# Shaping a nanobody against a helix-turn-helix regulator

The starting design is a nanobody (VHH) that sits against a β-strand of a helix-turn-helix transcriptional regulator from Faecalicoccus.

Target sequence: MIQSHIRVKEILACFYQHRKLNYLFSSSSHSYFEFTYVDAGNLYTVVDDKEYILHSSQCMVYYPNQKHSQFTNAFSGCSCLTILFEMEMNIPESLKNKIILASQQIRLEMKRFIKEIQFDSWMHTEMSLVIFQRILIQALLEQRNSKKESRELVTDDELEPILLYIENHMDKDISVEELCRIFSVSRSSLQSMFRNDLNLTPKQYIADVKMKRAKLLLQEHGYTISEIAYQLGYHSLYYFSRKFKAYFGISPSEYTKSLPQ

Starting nanobody: EVQLVESGGGLVQPGGSLRLSCAASGFTLSKYWMSWVRQAPGKGLEWIGRIFDKGVTEYNPSLKSLVTISRDNSKNTLYLQMNSLRAEDTATYYCARGSSRLFPDDGDFDIWGQGTTVTVSS

A model of the two together, with the target as the first chain:
């Protein structure tokens, strides 16, 4: 029998929202927990007076009564999933004040969660609680395993400039060799940084942020699909569309049609 | 029939406070995401904030310090408390029902009230 260290009492709200450029959620605190997942773009957050940048596929858990704010810069908005919830007891503090990597396992569970909360089926509330509790447990387990292997982990300070460089130069074909040269890091060190903090290779990260950026640009309604492909360094609209469909399950044109005007 | 009816508007002096009400009929208010939206004369719609079905509130960052949204489930009524009112807060105030269970983006309201007018003038 697993000892009950964690039990979600209730999901108070869950919403997926696009935050535009220069969005600001001014400092506040609340009595419930908040889980914020960045699906695309970047979200800046200040938690207990310390600043963090959540990149695509990263999360944060805000604990009750933690003072926090969130904002975006002038270059990128973000698409975020927010879950406000109560616990029967506090979550172990190993997630507090930490950027959490949403592994492939966690991202799969989030897709299931998002699907579950959109339908008013019988038992959807209970199923949503189960799925979200699995997400939290998985994050705790992965955090514990990462600490056991932490001797060779590179700090956030070394990875952060590399992530920003990639995100600011998506109009180019960025190679791993180029990143190594620009940031004066070995290939093995670069691979280790990305695996440990993002659970992706550098090449996978570049593809991931380009696809998620494409999704953000489609949401803005200001660009044609061809313009978006070009802005992201694709030479073929056909290749871009196939990659987008492989990544999101639908073509860029199908996605655009599903958006409100 | 599903209806939202706002009340409590009127004339108020700068620096004053006002509480607006929105009575819901034909549905249970606490099962939906509910918003307050305003429209100043000659201007577009401005979202003020919302209350989620479980009672959590979210506000337009520019208005957060001035407004509070609440509800009374026993009266099926939504409230907007406004404080430190300024001339620029003169507008017609609407309550609106959200239609999505996940995507609270602008313009996703399926039921609107008729509005109540607030005038801030000395």
């Amino acid at each position: 029998m697993i000892q009950s260290h964690i039990r979600v009492k209730e999901i108070l709200a869950c919403f997926y929202q696009h935050r535009k450029l220069n969005y600001l959620f001014s400092s506040s605190s609340h009595s419930y927990f908040e889980f914020t997942y960045v699906d695309a773009g970047n979200l800046y957050t200040v938690v207990d007076d310390k600043e963090y940048i959540l990149h695509s596929s990263q999360c944060m858990v805000y604990y009750p009564n933690q003072k926090h704010s969130q904002f975006t810069n002038a270059f990128s908005g973000c698409s975020c999933l927010t879950i406000l919830f109560e616990m029967e007891m506090n979550i172990p503090e190993s997630l507090k004040n930490k950027i959490i990597l949403a592994s492939q396992q966690i991202r799969l569970e989030m897709k299931r969660f998002i699907k579950e909360i959109q339908f008013d089926s019988w038992m959807h509330t209970e199923m949503s609680l189960v799925i979200f509790q699995r997400i939290l447990i998985q994050a705790l387990l992965e955090q514990r395993n990462s600490k056991k292997e932490s001797r060779e982990l590179v700090t956030d300070d070394e990875l952060e400039p590399i992530l920003l460089y990639i995100e600011n130069h998506m109009d180019k074909d960025i190679s791993v060799e180029e990143l190594c040269r620009i940031f004066s890091v070995s290939r093995s060190s670069l691979q280790s940084m990305f695996r440990n903090d993002l659970n992706l290779t550098p090449k996978q990260y570049i593809a991931d942020v380009k696809m998620k950026r494409a999704k953000l640009l489609l949401q803005e309604h200001g660009y044609t699909i061809s313009e978006i492909a070009y802005q992201l360094g694709y030479h073929s609209l056909y290749y871009f569309s196939r990659k987008f469909k492989a990544y999101f399950g639908i073509s860029p044109s199908e996605y655009t049609k599903s958006l409100p005007q | 029939e599903v209806q939202l009816v706002e009340s409590g508007g009127g004339l108020v002096q700068p620096g004053g406070s006002l509480r607006l009400s929105c009575a819901a009929s034909g549905f249970t208010l606490s099962k939906y995401w509910m918003s307050w939206v305003r429209q100043a004369p000659g201007k577009g719609l401005e979202w003020i904030g919302r209350i989620f079905d479980k009672g959590v509130t979210e506000y337009n960052p520019s208005l957060k310090s001035l407004v509070t949204i609440s509800r009374d489930n026993s009266k099926n009524t939504l409230y907007l408390q406004m404080n430190s009112l300024r001339a620029e807060d003169t507008a017609t105030y609407y309550c609106a029902r959200g239609s999505s269970r996940l995507f609270p983006d602008d313009g996703d309201f399926d039921i609107w009230g008729q509005g109540t007018t607030v005038t801030v003038s000395s």

All structures here are computed, so every effect on binding is a prediction rather than a measurement. Residues are numbered sequentially along each chain, not by an antibody scheme.

In the binder's CDR3, Leu102 lies against target Cys14, Phe15, Tyr16 and Gln118 and shares a backbone hydrogen bond with Tyr16. Binder Phe103 and Pro104 meet the same strand. In CDR2, Phe52 and Val56 cover a neighboring hydrophobic patch, and Lys54 forms a salt bridge with target Glu10.

## 1. Arg50→Ala/Leu102→Ile/Phe103→Tyr

Let's talk about replacing binder Leu102 together with Arg50, which grazes target Gln17, and Phe103, which rests on target Tyr16. The change is predicted to hurt binding badly, so the starting design stays. No reliable pose emerges, and the three effects cannot be separated.

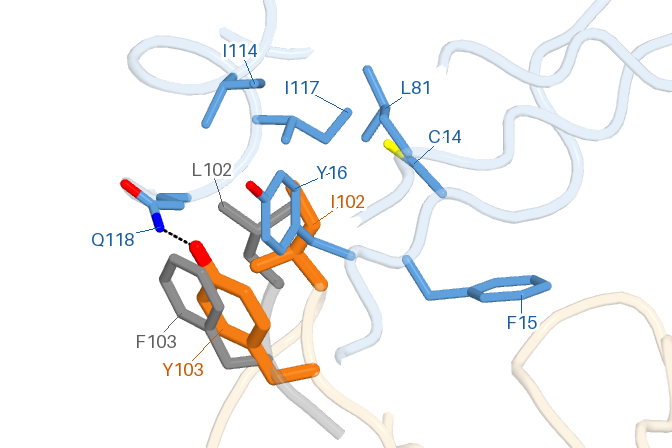
Leu102→Ile/Phe103→Tyr, with old side chains gray, new ones orange, and target residues including Phe15, Tyr16 and Gln118 blue. Only one of the repeated predictions is pictured each time, with dashes for its possible hydrogen bonds; a bond that most other predictions lack is treated as absent in the text.

## 2. Glu58→Asp/Leu102→Ile

Binder Glu58 brushes target Phe15, Gln17 and Arg19, while Leu102 holds the strand. Swapped into the running best, these substitutions severely impair predicted binding and are dropped. The pose is uncertain. Isoleucine branches next to the backbone and may fit the strand poorly, though aspartate could also contribute.

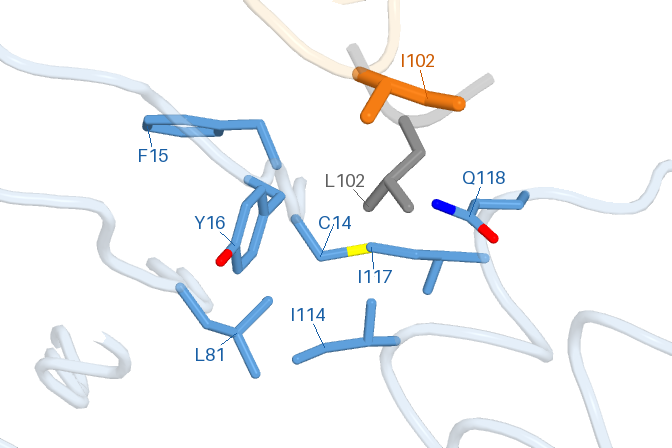
Leu102→Ile beside target Cys14, Phe15, Tyr16 and Gln118.

## 3. Trp33→Met/Glu58→Lys/Phe103→Tyr

Binder Trp33, in CDR1, lightly touches target Cys14 and Phe15, Glu58 skims target Arg19, and Phe103 meets target Tyr16. Following these substitutions, the nanobody is expected to bind more weakly, and we leave them behind. Lysine might repel Arg19, but without a trustworthy pose that is conjecture.

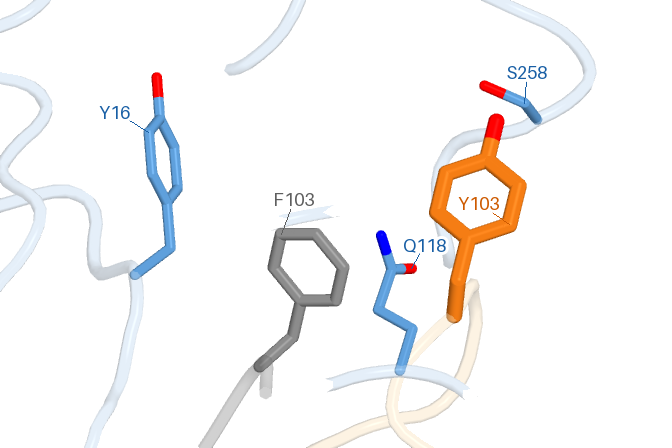
Phe103→Tyr, laid onto the earlier design's pose, near target Tyr16, Gln118 and Ser258.

## 4. Val56→Tyr/Glu58→Thr

Consider two CDR2 positions: Val56, nestled against target Leu12 and Tyr32, and the loosely engaged Glu58. This pair greatly hurts modeled binding and is discarded. The nanobody cannot be placed with confidence, perhaps because tyrosine is too bulky for valine's place.

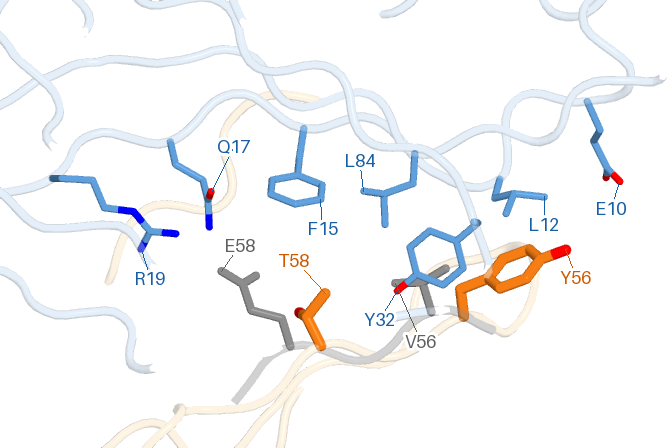
Val56→Tyr/Glu58→Thr near target Leu12, Phe15, Arg19 and Tyr32.

## 5. Leu29→Ile/Glu58→Gln

Binder Leu29, in CDR1, has no lasting target contact, and Glu58 brushes target Phe15, Gln17 and Arg19. Introduced together, the substitutions boost predicted binding, making this variant the running best.

Ile29 stays off the target and Gln58 keeps the same light touches, so contacts do not explain the gain. Removing a charge while keeping side-chain length may help, as might altered packing within CDR1.

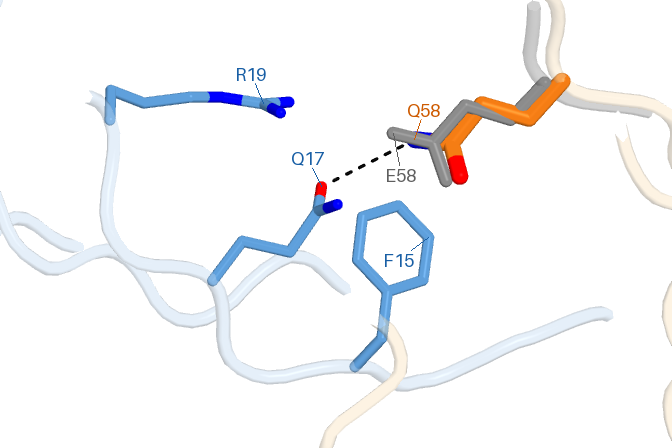
Glu58→Gln beside target Phe15, Gln17 and Arg19.

## 6. Phe52→Leu/Asp105→Ser

Binder Phe52 covers target Ala13 and Phe15, while Asp105 leans on target Gln17 and hydrogen-bonds to it. Following this change, computed binding is far weaker, and the running best stands. No dependable pose results. Both replacements are smaller, so lost aromatic surface and shorter polar reach are plausible causes.

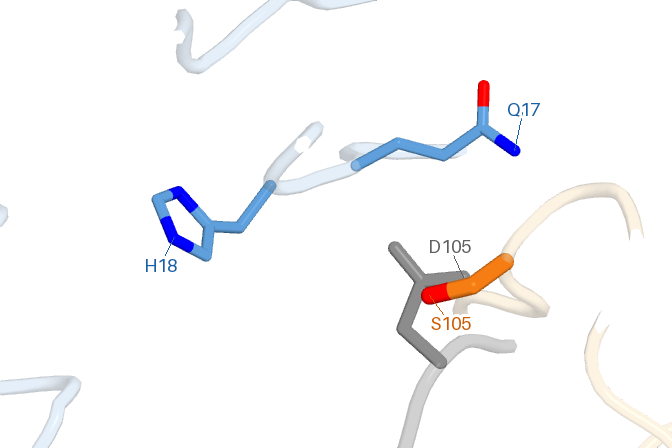
Asp105→Ser beside target Gln17 and His18.

## 7. Gln58→Asp/Leu102→Gly

Let's turn to binder Gln58, with its glancing contacts, and Leu102, now against target Phe15, Tyr16, Ile117 and Gln118. These substitutions are predicted to hurt binding severely and are not kept. The pose is unresolved. Glycine removes the hydrophobic side chain and loosens the loop, which probably matters, while aspartate restores a negative charge.

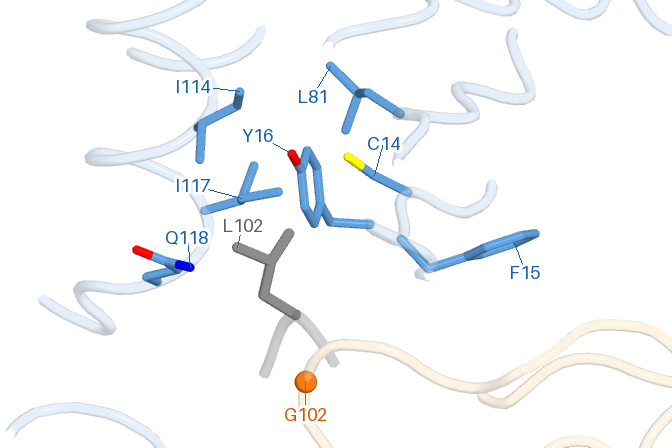
Leu102→Gly among target Phe15, Tyr16, Ile117 and Gln118.

## 8. Trp33→Phe/Pro104→Val/Gly107→Asp

Binder Trp33 now rests on target Phe15, Pro104 meets Phe15 and Gln17, and Gly107 has no stable partner. Swapped into the running best, the trio strengthens modeled binding and is carried forward.

Val104 keeps proline's packing and adds a backbone hydrogen bond with target Tyr16. Proline lacks an amide hydrogen, so supplying one plausibly improves pairing with the strand, although this substitution is not tested alone. Phe33 only grazes target Cys14 and Phe15, and Asp107 grazes target Gln261. Elsewhere, binder Gln58 gains target Phe25, Lys54 loses its salt bridge, and Leu102 loses its packing against target Ile117.

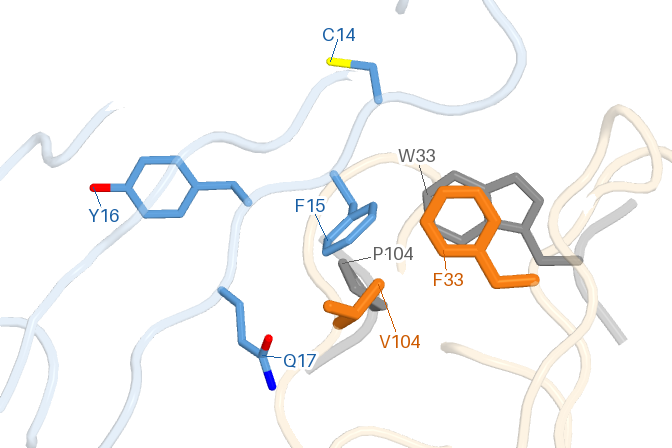
Trp33→Phe/Pro104→Val along target Cys14, Phe15, Tyr16 and Gln17.

## 9. Phe33→Tyr/Lys54→Gly/Asp105→Asn

Binder Phe33 skims target Cys14 and Phe15, Lys54 lies on target Leu12, and Asp105 hydrogen-bonds to the backbone of target His18. After these substitutions, the nanobody is expected to bind much more weakly, so we set them aside.

Asn105 keeps the hydrogen bond, but Tyr33 and Gly54 make no steady contact. Binder Leu102 also loses target Cys14, and Val104 loses Gln17. Several small packing losses may add up.

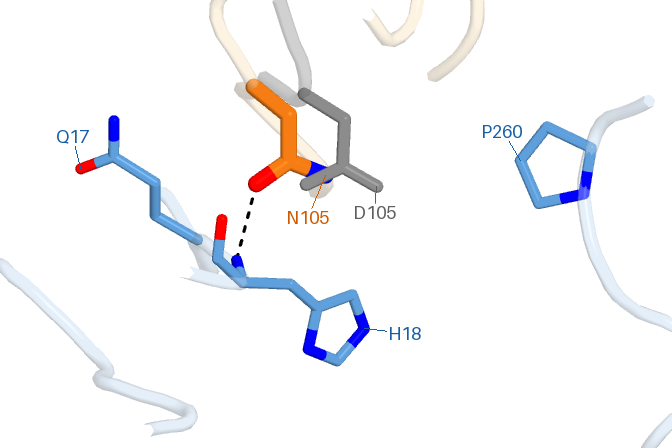
Asp105→Asn near target Gln17, His18 and Pro260.

## 10. Tyr59→Lys/Leu102→Gly/Phe103→Leu

Now take binder Tyr59, which just reaches target Phe25, along with Leu102 and Phe103, both on target Tyr16. The change greatly hurts predicted binding and is dropped.

Gly102 retains its backbone hydrogen bond but none of leucine's packing. Lys59 still grazes Phe25, and Leu103 moves to target His18. Binder Val104 loses target Gln17 and Asp105 loses its bond to the His18 backbone, while new packing by Phe33, Trp47 and Pro61 fails to compensate. Backbone pairing seems insufficient without side-chain burial.

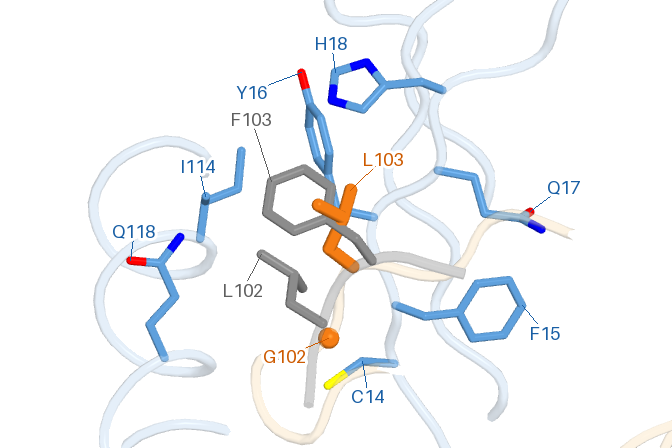
Leu102→Gly/Phe103→Leu near target Phe15, Tyr16, His18 and Gln118.

## 11. Phe52→Trp/Phe103→Tyr/Asp106→Asn

Binder Phe52 sits on target Ala13 and Phe15, Phe103 sits on Tyr16, and Asp106 has no regular contact. Placed in the running best, these substitutions impair computed binding and are not retained.

Both larger rings keep their partners. Binder Lys54 regains its salt bridge with target Glu10, while Gln58 loses target Phe25. The contacts offer no clear explanation, but a recovered salt bridge evidently guarantees no gain.

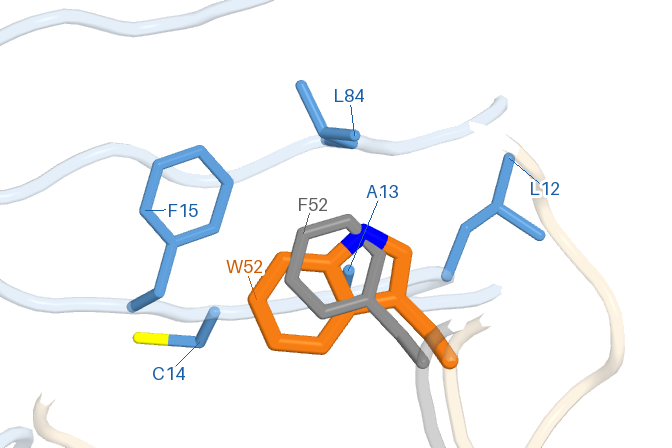
Phe52→Trp beside target Leu12, Ala13, Phe15 and Leu84.

## 12. Gly98→Tyr/Phe103→Thr

In CDR3, Gly98 makes no steady target contact and Phe103 rests on target Tyr16. Following this change, the nanobody is predicted to bind more strongly and becomes the running best.

Tyr98 also stays off the target, Thr103 only brushes Tyr16 and His18, and binder framework residue Trp47 gains target Phe25. The benefit may be indirect: replacing glycine could stiffen the loop, and threonine suits an extended backbone.

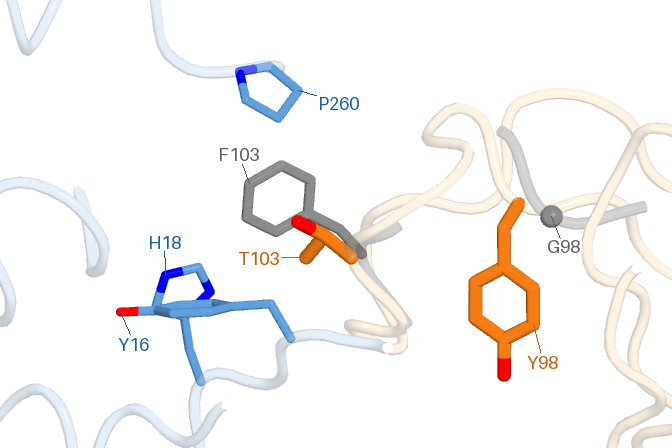
Gly98→Tyr/Phe103→Thr with target Tyr16, His18 and Pro260.

## 13. Val56→Leu/Leu102→Thr/Val104→Gln

Let's look at binder Val56, on target Leu12 and Tyr32, and at Leu102 and Val104, both backbone-paired with target Tyr16. These substitutions hurt modeled binding, so the running best stays.

The pose shifts. Thr102 and Gln104 make only faint contacts, both backbone bonds vanish, and binder Asp105 loses a hydrogen bond to target His18. Binder Leu56 and Phe52 pick up target Leu84, and Phe33 gains Phe15. Polar side chains probably suit the surface around Phe15 poorly.

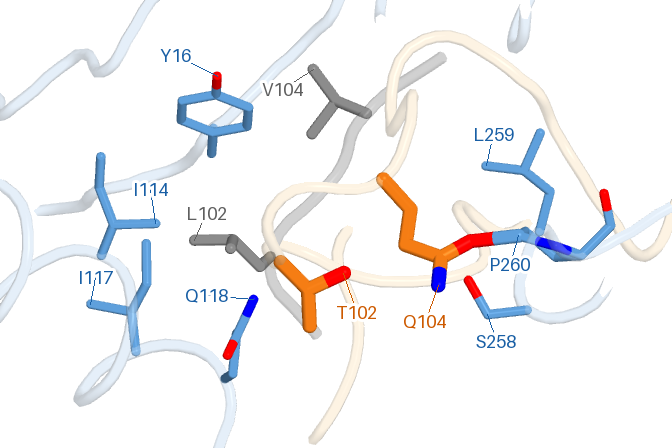
Leu102→Thr/Val104→Gln near target Tyr16, Ile117 and Gln118.

## 14. Arg50→His/Val56→Ile

Binder Arg50 grazes target Gln17, and Val56 lies against Leu12 and Tyr32. Swapped into the running best, this pair impairs predicted binding and is discarded.

His50 has no steady contact, Ile56 keeps valine's partners, and binder Gln58 loses target Phe25. Either substitution may subtly reseat CDR2.

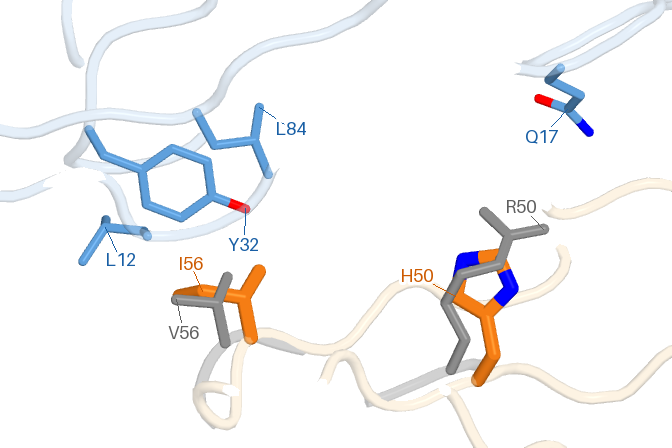
Arg50→His/Val56→Ile with target Leu12, Gln17, Tyr32 and Leu84.

## What this target wants from a binder

Variant 12 is the overall best, with a confidently modeled interface and far better predicted binding than the start. It carries Leu29→Ile/Trp33→Phe/Glu58→Gln/Gly98→Tyr/Phe103→Thr/Pro104→Val/Gly107→Asp.

Final nanobody: EVQLVESGGGLVQPGGSLRLSCAASGFTISKYFMSWVRQAPGKGLEWIGRIFDKGVTQYNPSLKSLVTISRDNSKNTLYLQMNSLRAEDTATYYCARYSSRLTVDDDDFDIWGQGTTVTVSS

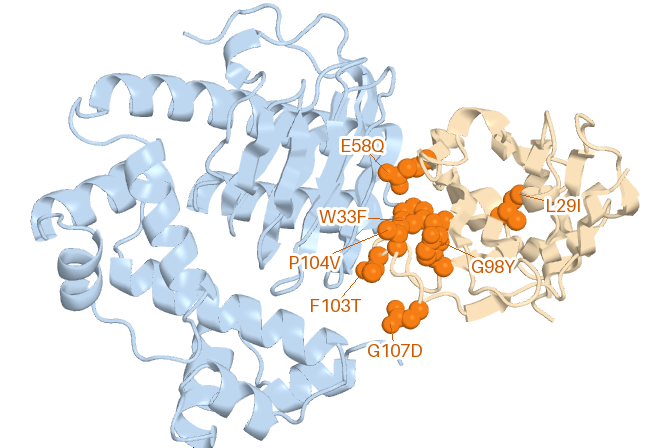
The final complex, with the target pale blue, the binder pale orange, and side chains that differ from the start as orange spheres.

Every variant combines substitutions, so preferences at single positions are inferences. The predictions favor a CDR3 whose backbone pairs with target Tyr16, with hydrophobic leucine at 102 and valine at 104 against target Phe15. Binder Asp105 adds hydrogen bonds to target His18, while position 103 needs no aromatic ring, at least alongside Tyr98.

In CDR2, they favor phenylalanine at 52 over target Ala13 and Phe15, compact valine at 56 against Leu12 and Tyr32, and neutral glutamine at 58. Binder Gln58, Trp47 and Pro61 gather around target Phe25, and Lys54 and Lys64 hydrogen-bond to the target backbone at Ile11 and Ser29, respectively.

The predictions argue against glycine or β-branched residues at binder position 102, a polar residue at 104, larger side chains at 56, resizing 52, and a charge at 58.